# Mutating an antibody Fv against ribosomal protein bS20

The target is small ribosomal subunit protein bS20 from Mesomycoplasma hyopneumoniae.

Target sequence: MANIKSKIKSITKMQKARARNNAIKSRVKTAIKKAKIAISTDASNKSDLIAKAHSEISKAKSKGVFHKNKANRKISRLNLFANTYTTPAQ

Starting Fv, with heavy (HC) and light (LC) chains each numbered sequentially: VH: EVQLVQSGAEVKKPGESLKISCKGSGYTFTSYLIAWVRQMPGKGLEWMGMIIPGLDFTRYSPSFQGQVTISADKSITTAYLQWSSLKASDTAMYYCARDEVRYGRSLDYWGQGTLVTVSS VL: DIVMTQTPLSSPVTLGQPASISCRSSQSLDSEDVERRLSWLQQRPGQPPRLLIYKLSNRFSGVPDRFSGSGAGTDFTLKISRVEAEDVGVYYCMQRESAPSTFGGGTKVEIK

This is the structural model for those sequences.
Amino acid sequence: MANIKSKIKSITKMQKARARNNAIKSRVKTAIKKAKIAISTDASNKSDLIAKAHSEISKAKSKGVFHKNKANRKISRLNLFANTYTTPAQ
Amino acid sequence: EVQLVQSGAEVKKPGESLKISCKGSGYTFTSYLIAWVRQMPGKGLEWMGMIIPGLDFTRYSPSFQGQVTISADKSITTAYLQWSSLKASDTAMYYCARDEVRYGRSLDYWGQGTLVTVSS
Amino acid sequence: DIVMTQTPLSSPVTLGQPASISCRSSQSLDSEDVERRLSWLQQRPGQPPRLLIYKLSNRFSGVPDRFSGSGAGTDFTLKISRVEAEDVGVYYCMQRESAPSTFGGGTKVEIK
Repeated sequence: MANIKSKIKSITKMQKARARNNAIKSRVKTAIKKAKIAISTDASNKSDLIAKAHSEISKAKSKGVFHKNKANRKISRLNLFANTYTTPAQ
Repeated sequence: EVQLVQSGAEVKKPGESLKISCKGSGYTFTSYLIAWVRQMPGKGLEWMGMIIPGLDFTRYSPSFQGQVTISADKSITTAYLQWSSLKASDTAMYYCARDEVRYGRSLDYWGQGTLVTVSS
Repeated sequence: DIVMTQTPLSSPVTLGQPASISCRSSQSLDSEDVERRLSWLQQRPGQPPRLLIYKLSNRFSGVPDRFSGSGAGTDFTLKISRVEAEDVGVYYCMQRESAPSTFGGGTKVEIK
């Protein structure tokens, strides 16, 4: 009885952590997509949405959802995307 | 050179489906928006909607939301405008145009137009 | 939606004389990027439209210097300093300040 109760607690704790991490990943994906759309359409709020995406990536890094290298890559790719849309086509 | 080449004229009956195309060349297709513009006979220009092919993102004018579908196939640098059920009031010239957002040269290159005639 | 109202609807002009076309927006185009948000198009008879003026006052490639654009706030003007026969057609203003993009109703320029 006590051993089974302890295992149920452990499983529930793991399920909650996975759900939280997935929610954080989803918020990051959404924020990046919104920023890219705003960049591509030259929306007046594009700077705010870029800042929001950077914030969500950094929060995911702080919470251990992303490794440092993954978070840095996501920020760098978004910044490169923004720079591509400010440079004339060759 | 930048070119947008549209599919040929269509004669259709009410209730039929239709998909017309706009093939871009001479530029990086996924780096620009494609807009669709309607011109009814003897009338002005109406912005219908657009696609960002690189993001697979569409935006529609409220007047056209739910009336048409805009899509693209990046592998052949082609945007599409399609109807599931045409109406006689869809008779018009349809243009695609490129939106060069970065430097504000919106609708800088236009296709030749596709005439769609819907009649009984 | 931002409504763009053009006047006049028709502008018959003697060859070599100036023409002036007005466009008024239902809302101020007051973002810091107003220059990027207002364009003028020309549609010659039987042809697709072409870009004439972008960012309020910049001529697109291949557009003669007799075309000029100006304006601020809600009021915008396209001027043709000396109308030539090739200038016959319909002229549209277009805004991209607010989604959806919208066109003016058009102004027909014709030779009288």

All structures and effects on binding are a prediction model's presumably reasonable guesses, and none has been measured.

## 1. HC S31H

HC S31H is predicted to be neutral. In CDR-H1, the serine only grazes target Tyr85, whereas the histidine hydrogen-bonds to it through its own backbone, as does HC Thr30. These bonds bring no net advantage, so the starting design remains the template.

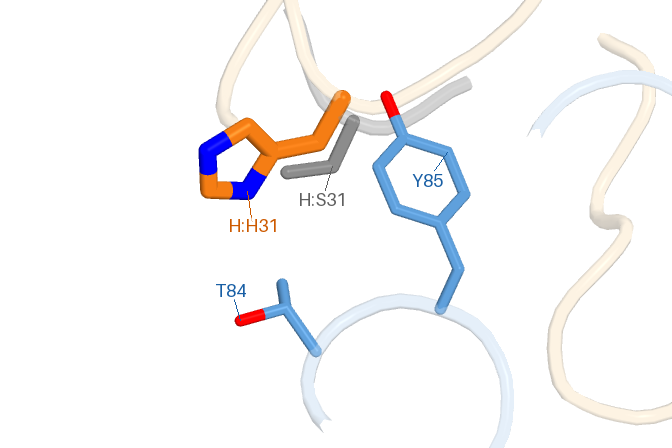
HC S31H beside target Thr84 and Tyr85, with the old side chain gray, the new one orange and target residues blue. Only one of the repeated predictions is pictured each time, with dashes for its possible hydrogen bonds; the text counts only contacts that most of the models share.

## 2. HC Y103S

HC Y103S is predicted to be harmless. The CDR-H3 tyrosine lies along target Thr86, Thr87 and Pro88 and bonds to the Thr86 backbone, while serine merely brushes target Ala89. The pose shifts, and a new bond from HC Arg102 to the target Tyr85 backbone may compensate. The template is unchanged.

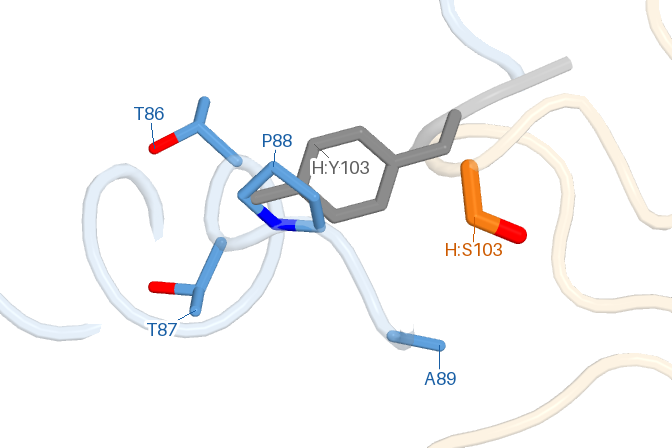
HC Y103S with target residues Thr86 through Ala89.

## 3. HC G54R, LC D33Y, LC L38F

Combining HC G54R with LC D33Y and L38F is strongly favored by the calculation. In CDR-H2, arginine reaches target Phe81, where glycine had no lasting contact. Neither CDR-L1 position engages the target before or after. A long side chain against an aromatic ring plausibly explains the gain, though no candidate isolates it. All three mutations enter the template.

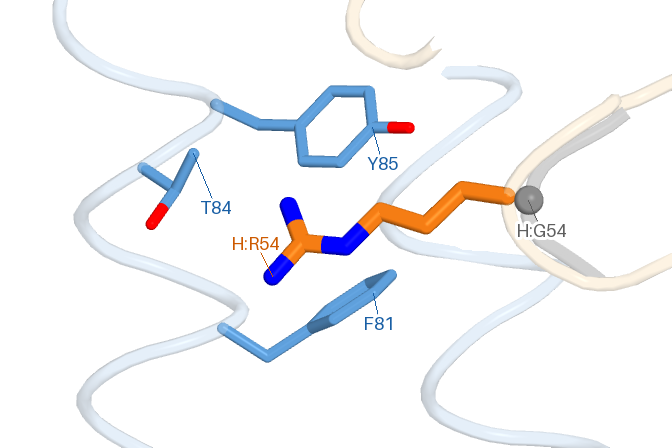
HC G54R with target Phe81, Thr84 and Tyr85.

## 4. HC L33K, M50T, F57Y

Together, HC L33K, M50T and F57Y are predicted to impair binding severely. In the template, HC Phe57 rests on target Ile37, while HC Leu33 and Met50 skim target Thr41. The candidate has no reliable pose to interpret, although a charged lysine may suit this hydrophobic cluster poorly. The set is discarded.

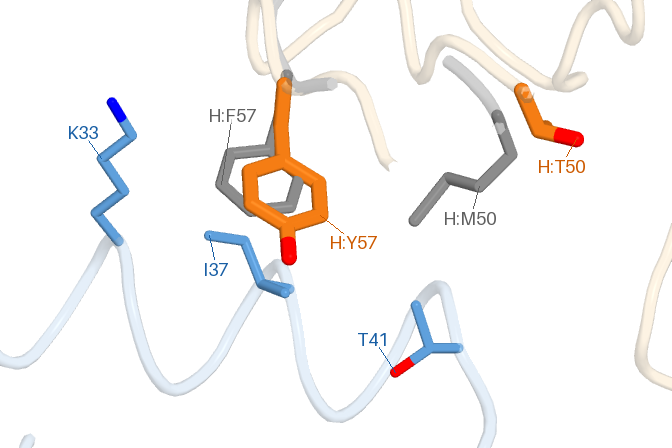
HC F57Y and M50T with target Lys33, Ile37 and Thr41.

## 5. HC I52V

The calculation disfavors HC I52V. The CDR-H2 isoleucine sits against Ile37 and Ser40 on a target helix, and valine, one carbon smaller, makes only glancing contacts. That extra reach seems necessary for a snug fit, and isoleucine stays.

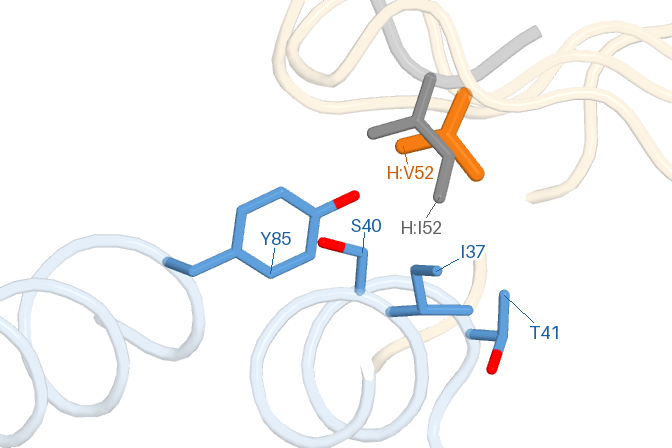
HC I52V with target Ile37, Ser40, Thr41 and Tyr85.

## 6. HC Y32F, HC R105F, LC R36N

The candidate carrying HC Y32F, HC R105F and LC R36N is predicted to be neutral. Both HC positions lose a faint touch on target Ala89. LC Asn36 replaces a salt bridge to target Asp42 with a hydrogen bond, but also removes a positive charge near target Lys46. These effects may cancel, and the template stands.

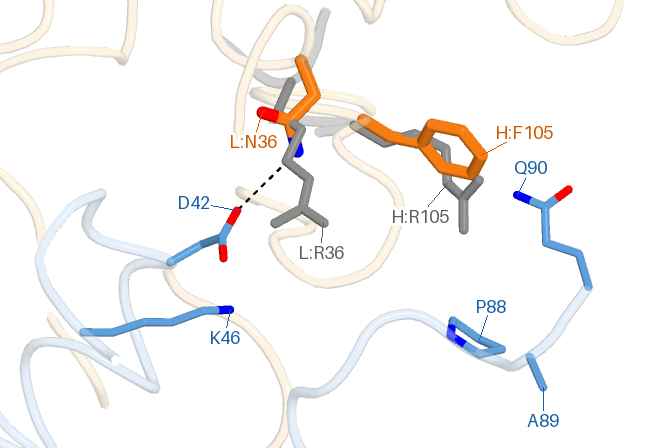
LC R36N and HC R105F with target Asp42, Lys46 and Pro88 through Gln90.

## 7. HC Y103D, HC R105H, LC E35L

HC Y103D, HC R105H and LC E35L leave predicted binding about the same. Aspartate gives up most of the tyrosine's packing on target Pro88, and the other two new residues make no persistent contact. The ring at HC 103 again looks dispensable, but nothing is carried forward.

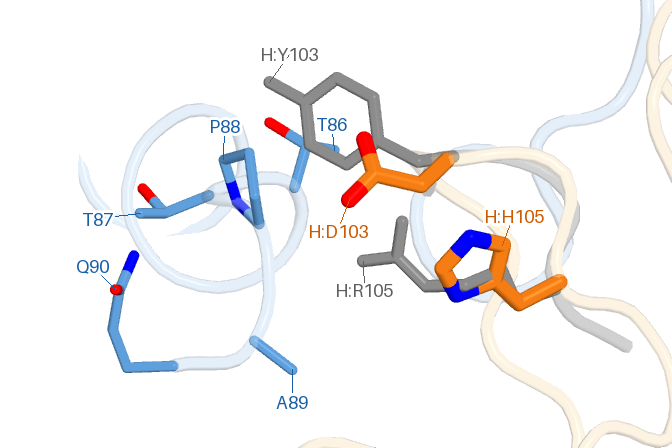
HC Y103D and R105H with target residues Thr86 through Gln90.

## 8. HC E100D

HC E100D is neither favored nor disfavored by the calculation. The mutation shortens a CDR-H3 side chain while preserving its charge, and neither acid holds on to the target. Elsewhere, CDR-H1 gains contacts with the target's tail as HC Arg102 releases target Tyr85. Glutamate is retained.

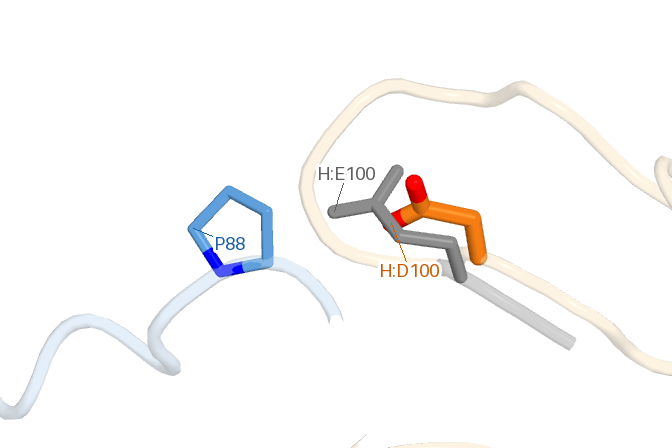
HC E100D with target Pro88.

## 9. HC V101T, Y103G, G104H

Changing CDR-H3 with HC V101T, Y103G and G104H is predicted to be neutral overall. Threonine adds a hydrogen bond to the target Ser40 backbone and histidine adds one to target Asp42, while glycine abandons target Pro88. Lost packing or a more flexible loop may offset the new bonds. The template does not change.

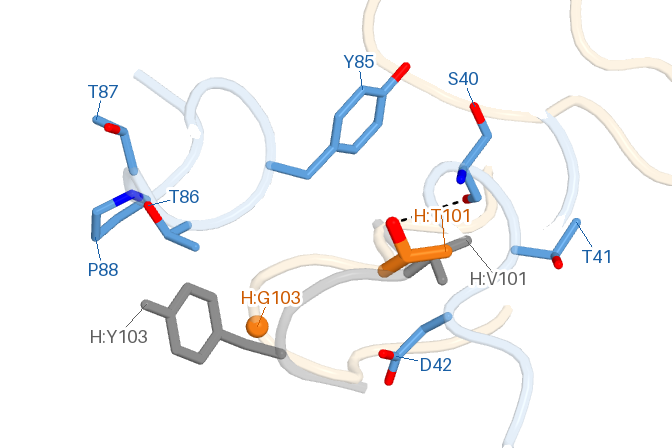
HC V101T and Y103G with target Ser40 through Asp42 and Tyr85 through Pro88.

## 10. HC T30V, L55I, R102G

HC T30V, L55I and R102G are jointly predicted to be highly deleterious. Glycine forfeits the arginine's packing on target Tyr85 and Thr86 and its bond to the Tyr85 backbone. HC Ile55 keeps target Lys36 and Phe81 but loses Ile37, while HC position 30 remains marginal. Either loss could contribute, and the set is dropped.

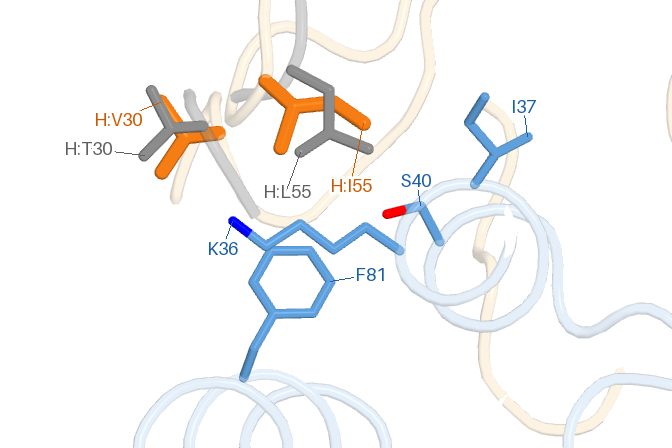
HC L55I and T30V with target Lys36, Ile37, Ser40 and Phe81.

## 11. HC R102M

On its own, HC R102M is predicted to impair binding. Methionine packs against target Tyr85 and Asp42, but the bond to the Tyr85 backbone and the Thr86 contact disappear. A long nonpolar chain apparently cannot replace arginine's hydrogen-bonding tip, so the template keeps arginine.

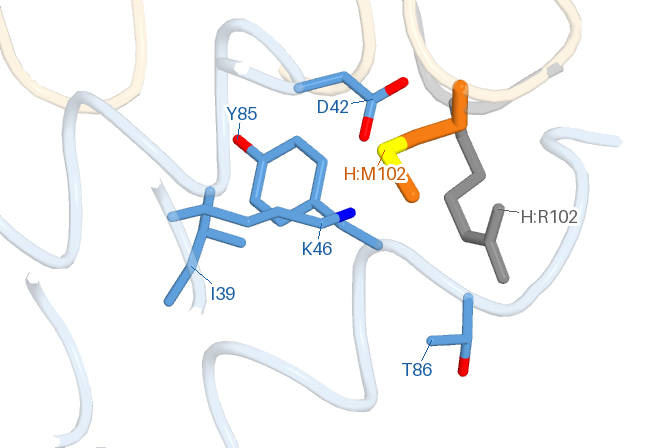
HC R102M with target Asp42, Tyr85 and Thr86.

## 12. HC L33Y, HC E100A, LC R37N

The calculation strongly disfavors HC L33Y and E100A combined with LC R37N. No trustworthy pose emerges. Asparagine cannot reproduce the salt bridge from LC Arg37 to target Asp42, and tyrosine may crowd target Ser40 and Thr41. Candidate 4 also replaces HC Leu33, which casts suspicion on that position without proving it responsible. None of these mutations is kept.

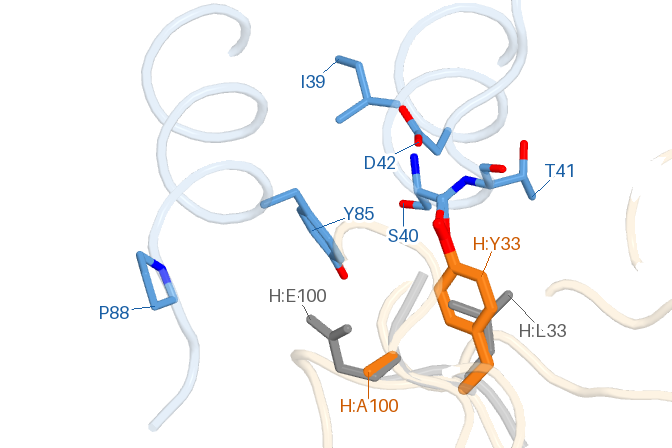
HC L33Y and E100A with target Ile39 through Asp42, Tyr85 and Pro88.

## 13. HC S31H, V101T, G104H

HC S31H, V101T and G104H together are predicted to improve binding. HC His31 settles against target Thr84. HC Thr101, similar in shape to valine, keeps the packing on target Thr41 and bonds to the Ser40 backbone, while HC His104 bonds to target Asp42. Unlike candidate 9, this one includes HC His31 and retains HC Tyr103, and either difference may matter. It becomes the template.

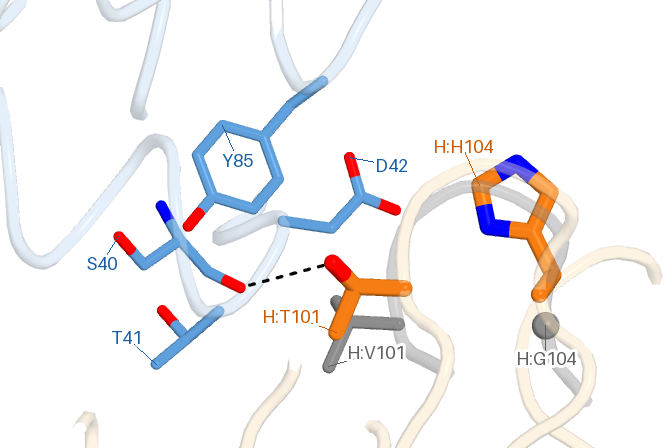
HC V101T and G104H with target Ser40, Thr41, Asp42 and Tyr85.

## 14. LC P100S

LC P100S is predicted to be beneficial. Neither residue at this CDR-L3 position makes a stable target contact, so the effect appears indirect, perhaps through a loop freed from proline's constraint. HC Thr30 and Thr101 gain contacts with target Tyr85, and HC Arg102 bonds to the target Asn83 backbone, although some contacts around target Ser40 to Asp42 lapse. Serine joins the template.

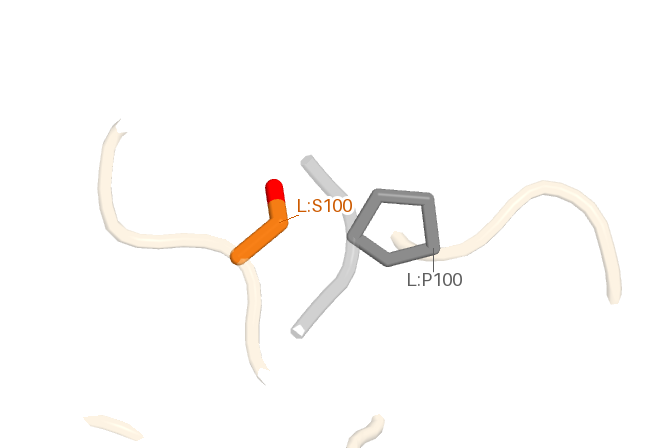
LC P100S, with the old binder superimposed on the new pose and no target residue near enough to draw.

## 15. HC T101V, HC H104G, LC V34I

The reversions HC T101V and H104G, together with LC V34I, are predicted to be harmful. Valine preserves threonine's packing but loses the bond to the target Ser40 backbone, and glycine loses light contacts with target Asp42 and Thr87. New packing of LC Ile34 on target Ser44 seems not to make up for the missing polar groups. The template is kept.

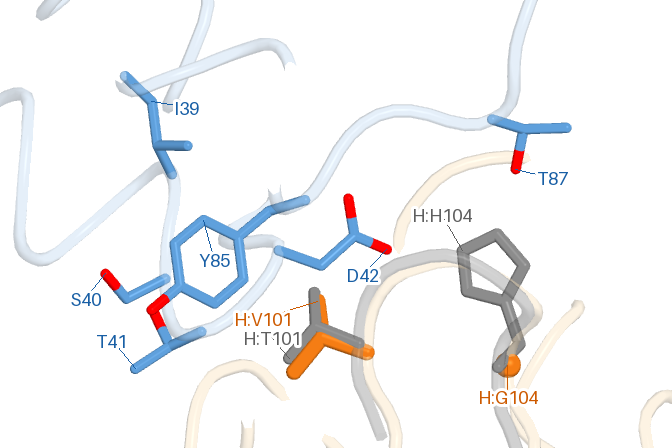
HC T101V and H104G with target Ile39 through Asp42, Tyr85 and Thr87.

## 16. HC T30V, R59S, R102Q

The set HC T30V, R59S and R102Q is disfavored by the calculation. HC Arg102 runs along target Asn83 through Pro88, whereas glutamine holds only Tyr85 and the Ile39 backbone. HC Val30 loses the backbone bond to target Tyr85, and HC Ser59 no longer skims target Ile37 and Thr41. Losing HC Arg102 is a likely cause, given candidate 11, and the set is not adopted.

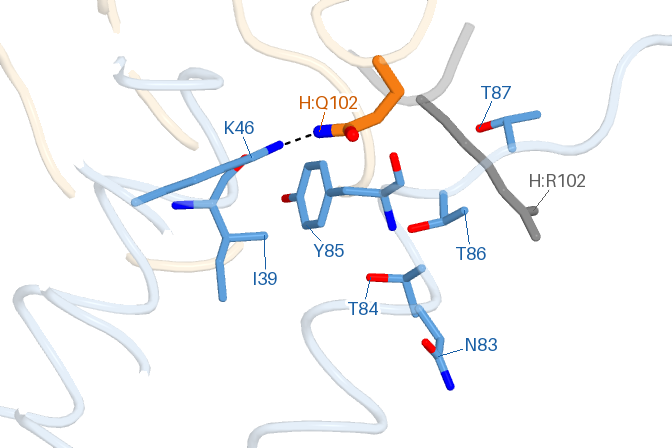
HC R102Q with target Ile39, Lys46 and Asn83 through Thr87.

## The final design and what the target wants

Candidate 14 is the best overall and is predicted to bind far better than the start, with a confidently modelled interface. It carries HC S31H, G54R, V101T and G104H, plus LC D33Y, L38F and P100S.

Final sequence: VH: EVQLVQSGAEVKKPGESLKISCKGSGYTFTHYLIAWVRQMPGKGLEWMGMIIPRLDFTRYSPSFQGQVTISADKSITTAYLQWSSLKASDTAMYYCARDETRYHRSLDYWGQGTLVTVSS VL: DIVMTQTPLSSPVTLGQPASISCRSSQSLDSEYVERRFSWLQQRPGQPPRLLIYKLSNRFSGVPDRFSGSGAGTDFTLKISRVEAEDVGVYYCMQRESASSTFGGGTKVEIK

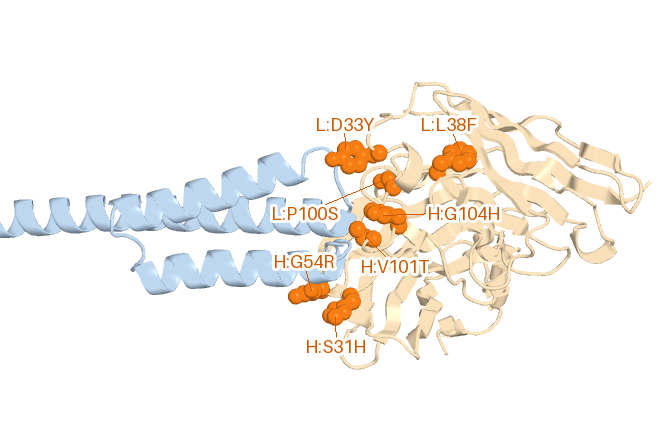
The final complex, with the target pale blue, the binder pale orange and side chains that differ from the start as orange spheres.

The predictions favor close packing on the target's helical surface at Lys36, Ile37, Ser40 and Phe81. Hydrophobic HC Ile52, Leu55 and Phe57 supply it, and the long HC Arg54 extends it while bonding to target Thr84.

They also favor hydrogen-bond donors facing exposed target backbone: arginine at HC 102 along target Asn83 to Pro88, and probably threonine at HC 101 beside target Ser40. LC Arg36 pairs with target Asp42, though a neutral donor appears tolerable. Away from direct contact, serine is preferred to proline at LC 100.

The calculations argue against shortening HC Ile52 or replacing HC Arg102 and, less certainly, against charge or bulk at HC 33. HC positions 103 and 105, near the target's tail, accept varied side chains with little predicted change.